# Designing a minibinder against an acyl carrier protein

The target is an acyl carrier protein from Streptomycetaceae.

Target sequence: MNIKSRLEKIWAAHLECEDDFQSSDFFDCGGTSVTAVHLAADIQEEFGVEIDALEVVTHGDFLLLVNLIAERVAADSEGGH

Starting binder sequence: SIDEIREELAIAFLLLLQLAALVEEAEEEEVEEEERERRERALARLARRLRREIRYAREQGLEVDETRIRMFRRIERFIIRRRRQ

Co-folded model of the target and the binder:
């Protein structure tokens, strides 16, 4: 599964996402500060990247968060020299 | 529950401080415009959320520390000042 589909599952497990995931903000989907911590932990476990709750809040739009994860995954691959 | 409200407030205040620091950092460093806007938008959203959480906590009979309230008000004024610039 690609990053977007994998994040979609994690997002849906923590948030009340209704219609438009792609334009949805974390807080608009019922996100709280506690939820941001849990979402960050699941992202770290699923993707093996360092993303914390602050970054979840600053990249709270679903697609922004997908792009951040993709960047971090790519950076980890680069560091595997 | 009261414990859940306390936990949410503690984390939200911590994130607010960190995010305010990131916004101030963007003023003194060459940060891309897109990143600066993202930080500022996030700060405003978190502050609005935290105002609602403080109100809810008080409705449940929970006292919110005066030092935290002063800090929150200072950050709100910081946000307002930036929007006028």
């Amino acid at each position: 599964m690609n990053i977007k589909s994998r994040l979609e599952k994690i997002w849906a497990a923590h948030l009340e996402c209704e219609d438009d995931f792609q334009s949805s903000d974390f807080f608009d989907c019922g996100g709280t500060s506690v939820t941001a911590v849990h979402l960050a932990a699941d992202i770290q476990e699923e993707f093996g990247v360092e993303i914390d709750a602050l970054e979840v809040v600053t990249h709270g739009d679903f697609l922004l968060l997908v792009n951040l994860i993709a960047e971090r995954v790519a950076a980890d691959s680069e560091g595997g020299h | 529950s009261i414990d859940e409200i306390r936990e949410e407030l503690a984390i939200a205040f911590l994130l607010l401080l960190q995010l305010a620091a990131l916004v101030e950092e963007a003023e003194e460093e060459e940060v891309e415009e897109e990143e600066r806007e993202r930080r500022e938008r996030a700060l405003a959203r978190l502050a609005r959320r935290l105002r609602r959480e403080i109100r809810y906590a008080r409705e449940q009979g929970l006292e919110v520390d005066e030092t935290r309230i002063r800090m929150f008000r200072r950050i709100e004024r910081f946000i307002i000042r930036r929007r006028r610039q």

All structures and binding outcomes here are computed predictions, with no experimental measurement behind them.

## Round 1

Two mutations enter the binder's second helix: E to L at position 35 and R to H at position 38. E35 grazes target H59, while R38 rests against target T58 and H59.

Predicted binding trails that of the incumbent, the best design so far, which here is the starting binder. L35 still only grazes H59, and H38 trades both of the arginine's partners for target L64. That loss may outweigh contacts gained elsewhere, but the two mutations cannot be separated here.

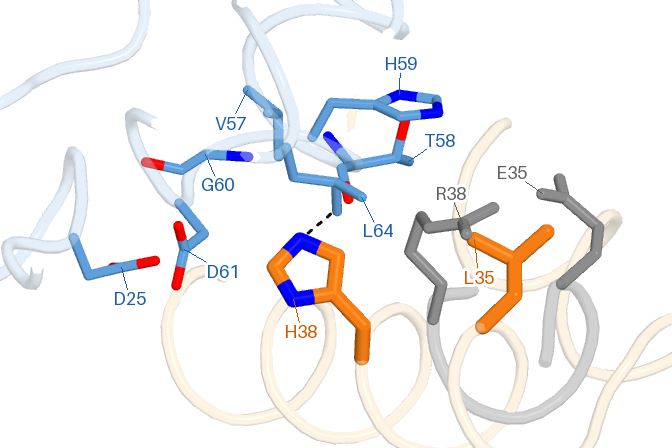
E to L at position 35 and R to H at position 38 near target T58, H59 and L64, with old side chains gray, new ones orange and target residues blue. Dashes in these pictures mark polar contacts in a single prediction; the text counts only contacts that most of the models share.

## Round 2

The mutation is E to N at position 8, in the first helix. E8 lies against target T32 and S33, hydrogen bonding to the S33 side chain and the backbone of S33 and V34.

The predicted verdict is detrimental. N8 merely brushes these residues and makes none of the bonds. Shorter and uncharged, asparagine probably cannot replace a carboxylate that reaches the backbone NH groups.

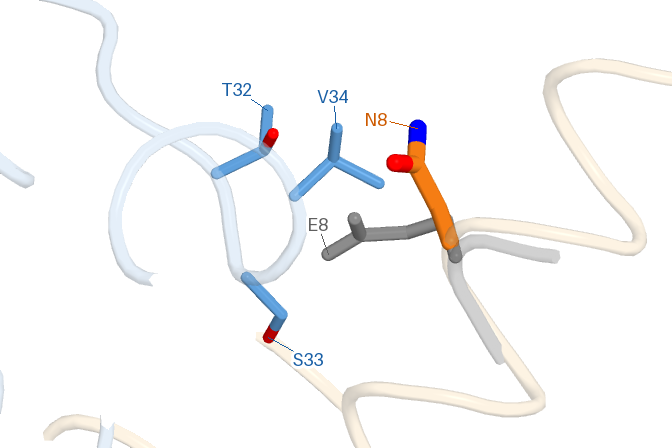
E to N at position 8, beside target T32, S33 and V34.

## Round 3

Next comes E to Y at position 8, replacing the glutamate that bonds to target S33 and V34.

The mutation is predicted to leave a far poorer binder than the incumbent. Y8 touches V34 without hydrogen bonding, and binder E7, I11 and R38 each lose a contact. The bulky ring seems both to forfeit the polar anchor and to unsettle the surrounding fit.

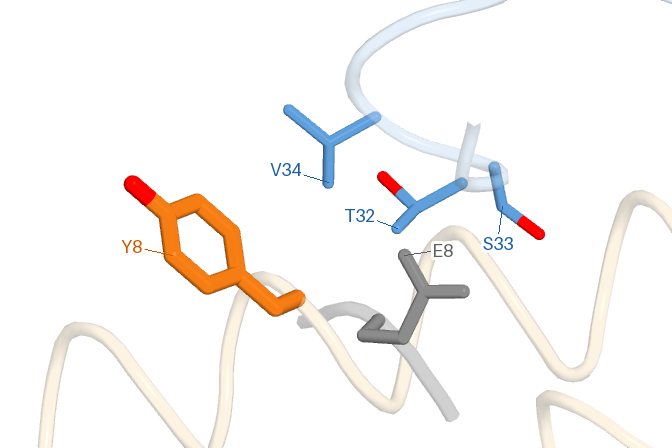
E to Y at position 8, beside target T32, S33 and V34.

## Round 4

This round pairs E to R at position 8 with L to Q at position 19. E8 bonds to target S33 and V34, and L19, further along the first helix, leans on target L54.

Predicted binding falls far below the incumbent's. The model finds no reliable placement for the binder, so new contacts cannot be read. Arginine should suit backbone NH groups poorly, and glutamine gives up hydrophobic surface, so either could contribute.

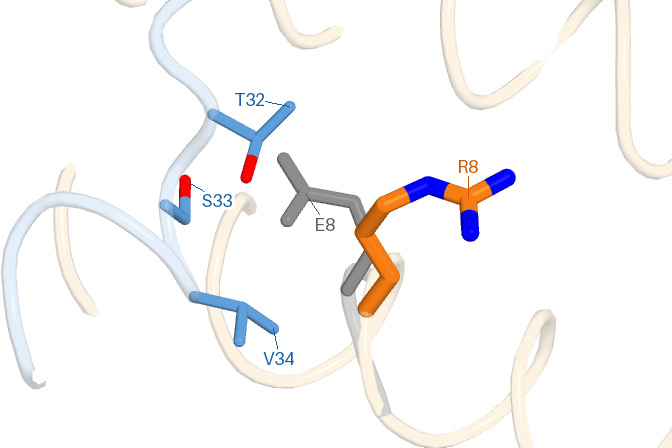
E to R at position 8 near target T32, S33 and V34, with the variant laid onto the earlier design's pose.

## Round 5

R to H at position 38 now appears alone. The binder's arginine contacts target T58 and H59.

The computed verdict is unfavorable. H38 again touches target L64 instead, so this mutation suffices to cause a loss without the change at position 35. Arginine's long, flexible chain probably covers T58 and H59 in a way the compact ring cannot.

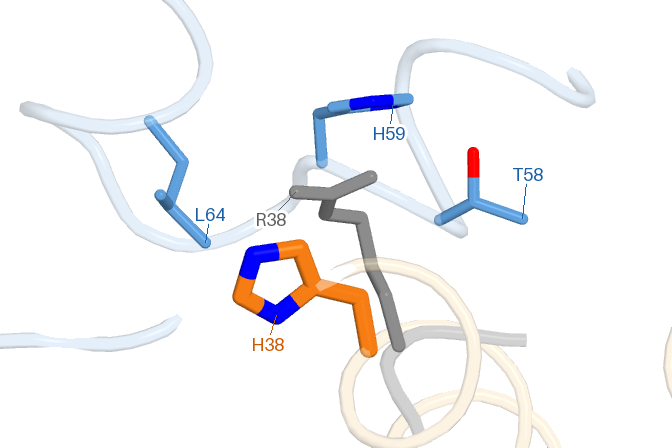
R to H at position 38, among target T58, H59 and L64.

## Round 6

The first helix receives A to F at position 12 and L to Y at position 22. A12 skims target S33, and L22 sits against target L54.

The pair is predicted to make a much weaker binder. F12 contacts target F27, T32 and S33, while Y22 moves to target T58. Binder E8's side chain loses its bonds to S33, though its backbone gains one. Crowding by F12 is plausible, but the departure from L54 may also matter.

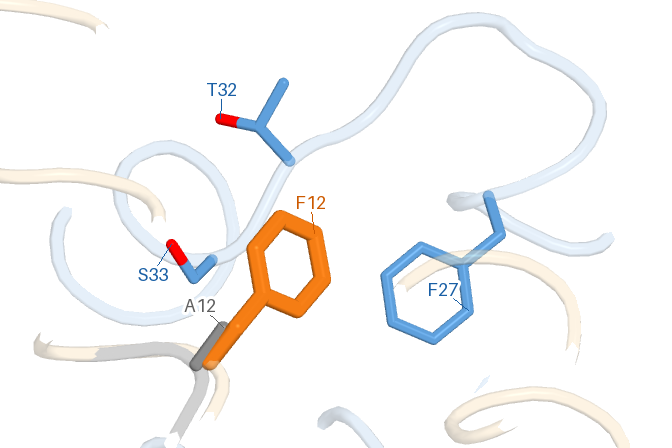
A to F at position 12, beside target F27, T32 and S33.

## Round 7

The second helix takes R to W at position 45 and R to N at position 49. R45 forms a salt bridge with target D25. R49 lies on target F27 and hydrogen bonds to the backbone of target G31.

Modelled binding is weaker than the incumbent's. W45 reaches F27 but cannot make the salt bridge, and N49 has no lasting partner. One aromatic contact apparently fails to repay what both arginines supplied.

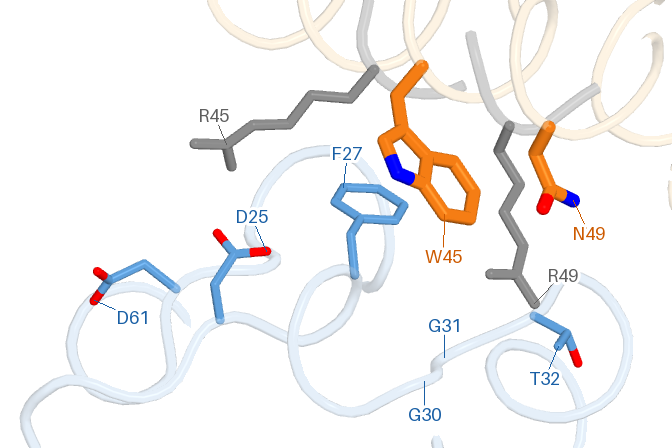
R to W at position 45 and R to N at position 49, near target D25, F27 and G31.

## Round 8

The mutations are E to A at position 7 and R to N at position 45. E7, in the first helix, touches target V34, and R45 pairs with target D25.

The prediction judges the combination harmful. A7 scarcely reaches V34, and N45 only skims D25 and F27 on the target. The missing salt bridge is a likely cost, although the shortened side chain at position 7 may share the blame.

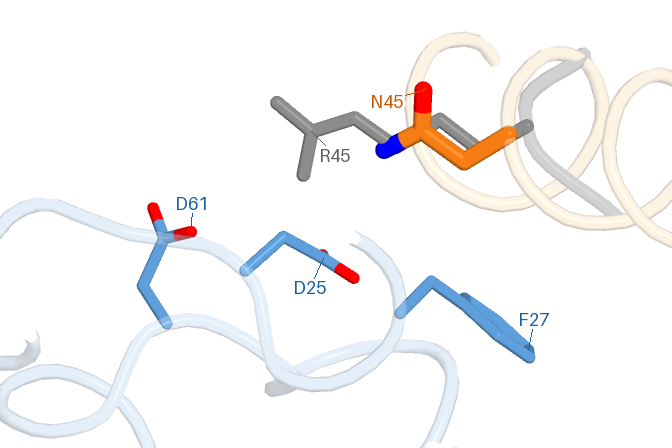
R to N at position 45, near target D25, F27 and D61.

## Round 9

The second helix receives R to Q at position 39 and R to W at position 49. R39 has no stable target partner, while R49 contacts target F27 and the G31 backbone.

The pair is predicted to yield a better binder, which becomes the incumbent with both mutations. W49 spreads across target F27, T32 and S33 and keeps the bond to G31, as an indole with a broad face and an NH donor can. Binder L46 also gains F27, while E8 now bonds to S33 through its backbone instead of its side chain. Since Q39 makes no steady contact, tryptophan is the likelier cause, though it is not tested alone.

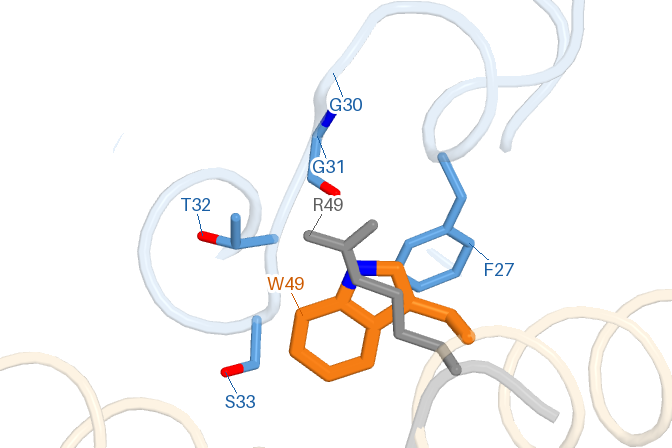
R to W at position 49, beside target F27, G31, T32 and S33.

## Round 10

The mutation is I to V at position 11, where the binder's first helix meets target S33, V34 and V37.

Predicted binding resembles that of the incumbent, which stays. V11 keeps S33 and V34 but lets go of V37, suggesting that this last contact contributes little.

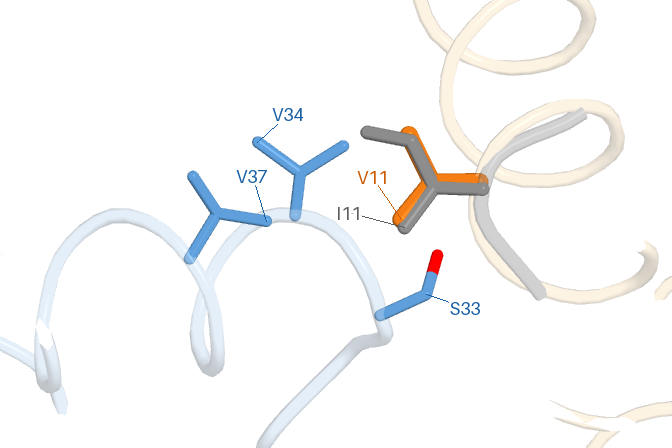
I to V at position 11, facing target S33, V34 and V37.

## Round 11

This round combines R to A at position 41 with R to E at position 45. R41 lightly touches target D61 and L64. In the incumbent, R45 forms salt bridges with both D25 and D61 of the target.

The predicted verdict is severely detrimental, and no trustworthy binding pose emerges. Glutamate facing two aspartates would probably turn attraction into repulsion, and removing R41 takes away another nearby positive charge.

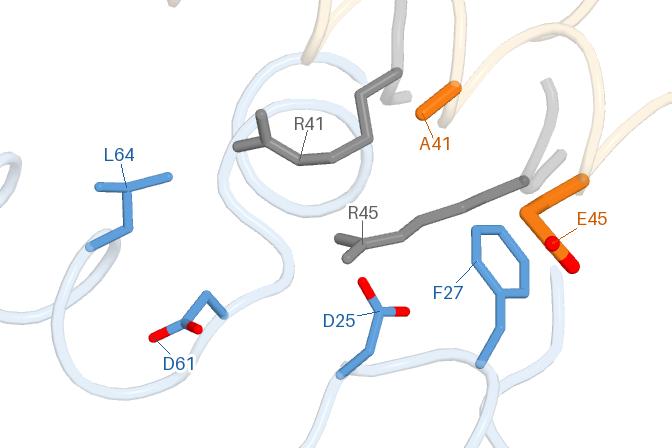
R to A at position 41 and R to E at position 45, near target D25, D61 and L64.

## Round 12

The mutation is Q to R at position 18, in the first helix. Q18 rests on target L54.

The change is predicted to leave binding about level, and the incumbent stays. R18 also rests on L54, presumably because either side chain can offer its methylene groups to the leucine.

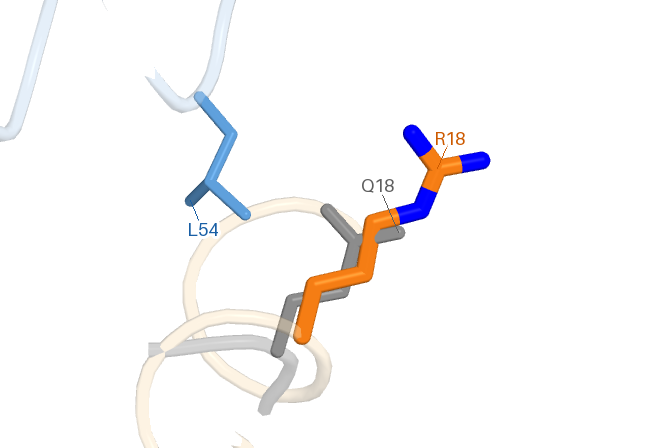
Q to R at position 18, beside target L54.

## Round 13

Next is A to T at position 12, where the binder's alanine only grazes target S33.

Computed binding trails the incumbent's. T12 gains a hydrogen bond to S33, but binder E7 loses target V34, and binder R45 swaps its bridge to target D61 for one to D28. The branched side chain may nudge the binder out of position, costing more than the new bond returns.

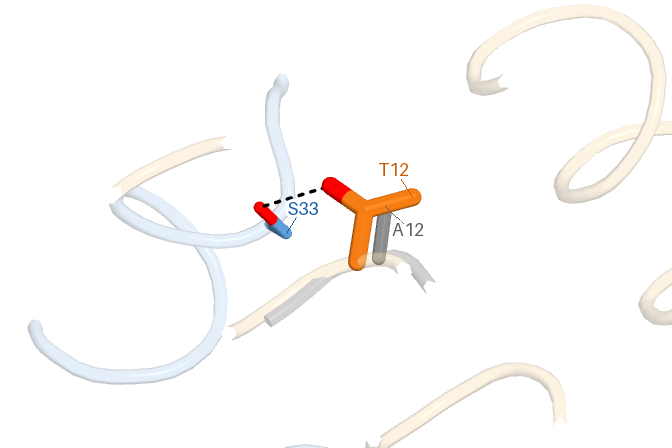
A to T at position 12, beside target S33.

## Round 14

The mutation is A to G at position 12, removing the methyl group that skims target S33.

The predicted verdict is beneficial, and this variant becomes the incumbent. G12 itself hardly touches S33, but binder E8 regains its bonds to the S33 side chain and backbone and adds one to target T32. Glycine usually costs helix stability, yet here it seems to let E8 settle closer. That reading fits the losses in both variants with larger residues at position 12.

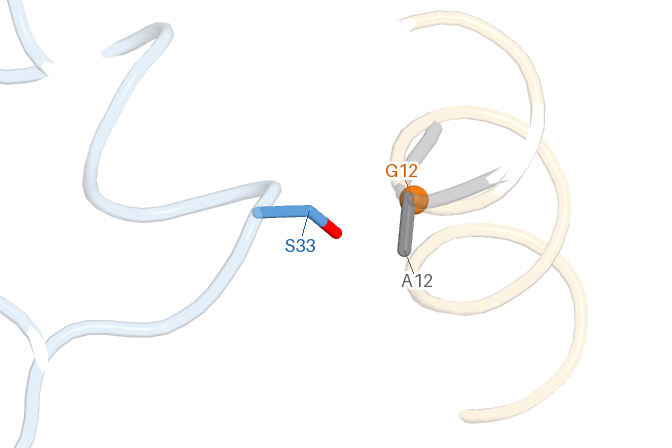
A to G at position 12, beside target S33.

## Round 15

I to V at position 11 is joined by R to E at position 81. I11 contacts target S33, V34 and V37, while R81, in the third helix, has no lasting target contact.

The pair is predicted to leave binding essentially unchanged and is not kept. V11 again gives up only V37, and E81 stays off the interface, which probably explains why the charge reversal is tolerated.

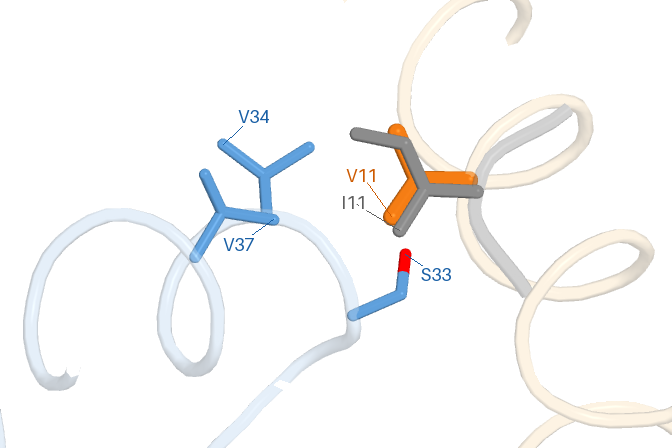
I to V at position 11, facing target S33, V34 and V37.

## Round 16

The mutation is A to L at position 42, where the binder's second helix sits against target V57 and T58.

Predicted binding drops far below the incumbent's. L42 retains only T58, binder L19 loses that same residue, and binder R45 shifts its bridge from target D61 to D28. Leucine appears too large for this close approach and may wedge the surfaces apart.

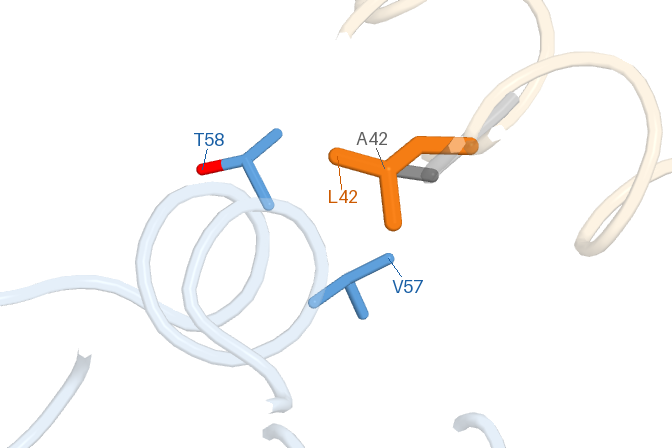
A to L at position 42, facing target V57 and T58.

## Round 17

This round joins Q to R at position 18 with E to F at position 29. Q18 touches target L54, and E29 lies in a binder loop with no steady partner.

The computed verdict is inconsequential, so the incumbent stands. R18 keeps L54 and adds a salt bridge to target D52, while F29 remains unengaged. The contacts do not explain why the bridge brings no gain.

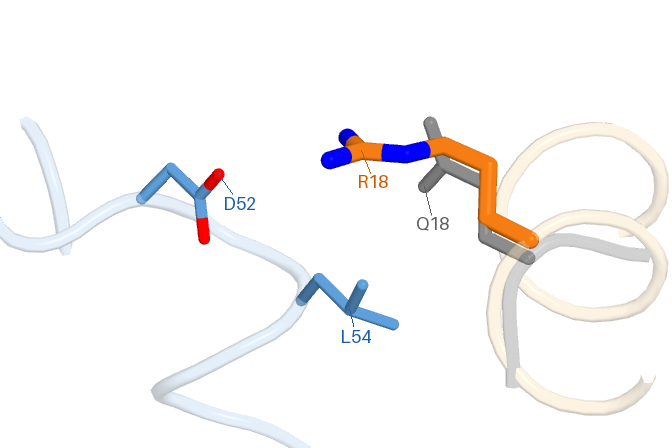
Q to R at position 18, near target D52 and L54.

## Round 18

The mutation is R to A at position 77, a third-helix residue with no persistent target contact.

Binding is predicted to remain much the same, and the incumbent is retained. A77 also stays clear of the target, so the interface presumably has nothing to lose.

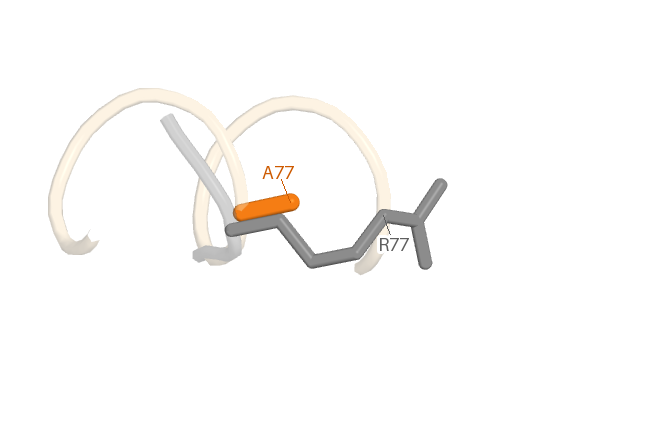
R to A at position 77, with no target residue close enough to be drawn.

## The final design

The best design is the incumbent from round 14, carrying A to G at position 12, R to Q at position 39 and R to W at position 49. It is predicted to bind far better than the starting binder, with a confidently modelled interface.

Final binder sequence: SIDEIREELAIGFLLLLQLAALVEEAEEEEVEEEERERQERALARLARWLRREIRYAREQGLEVDETRIRMFRRIERFIIRRRRQ

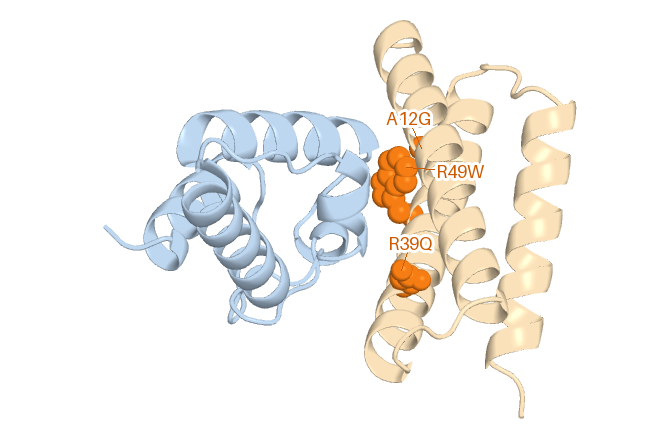
The whole final complex, with the target pale blue, the binder pale orange and side chains that differ from the start as orange spheres.

## What this target wants from a binder

The predictions favor a glutamate at binder position 8, hydrogen bonding to target T32, S33 and V34, and an arginine at position 45, pairing with target D25 and D61. They also favor a broad aromatic side chain at position 49 over target F27, T32 and S33, although tryptophan's gain comes from a paired mutation. Arginine at position 38, reaching target H59, is preferred to histidine.

Close approaches call for small residues: glycine at binder position 12 beside target S33, and alanine at position 42 against target V57 and T58. Binder leucines 15, 19, 22 and 46 supply further packing, though none is tested alone. Position 11 accepts isoleucine or valine, and position 18 glutamine or arginine.

The models argue against replacing E8, removing or reversing the charge at position 45, or adding bulk at positions 12 and 42. An extra hydrogen bond or salt bridge does not by itself improve predicted binding, and the mutations tried at positions 29, 77 and 81, away from the target, show no benefit.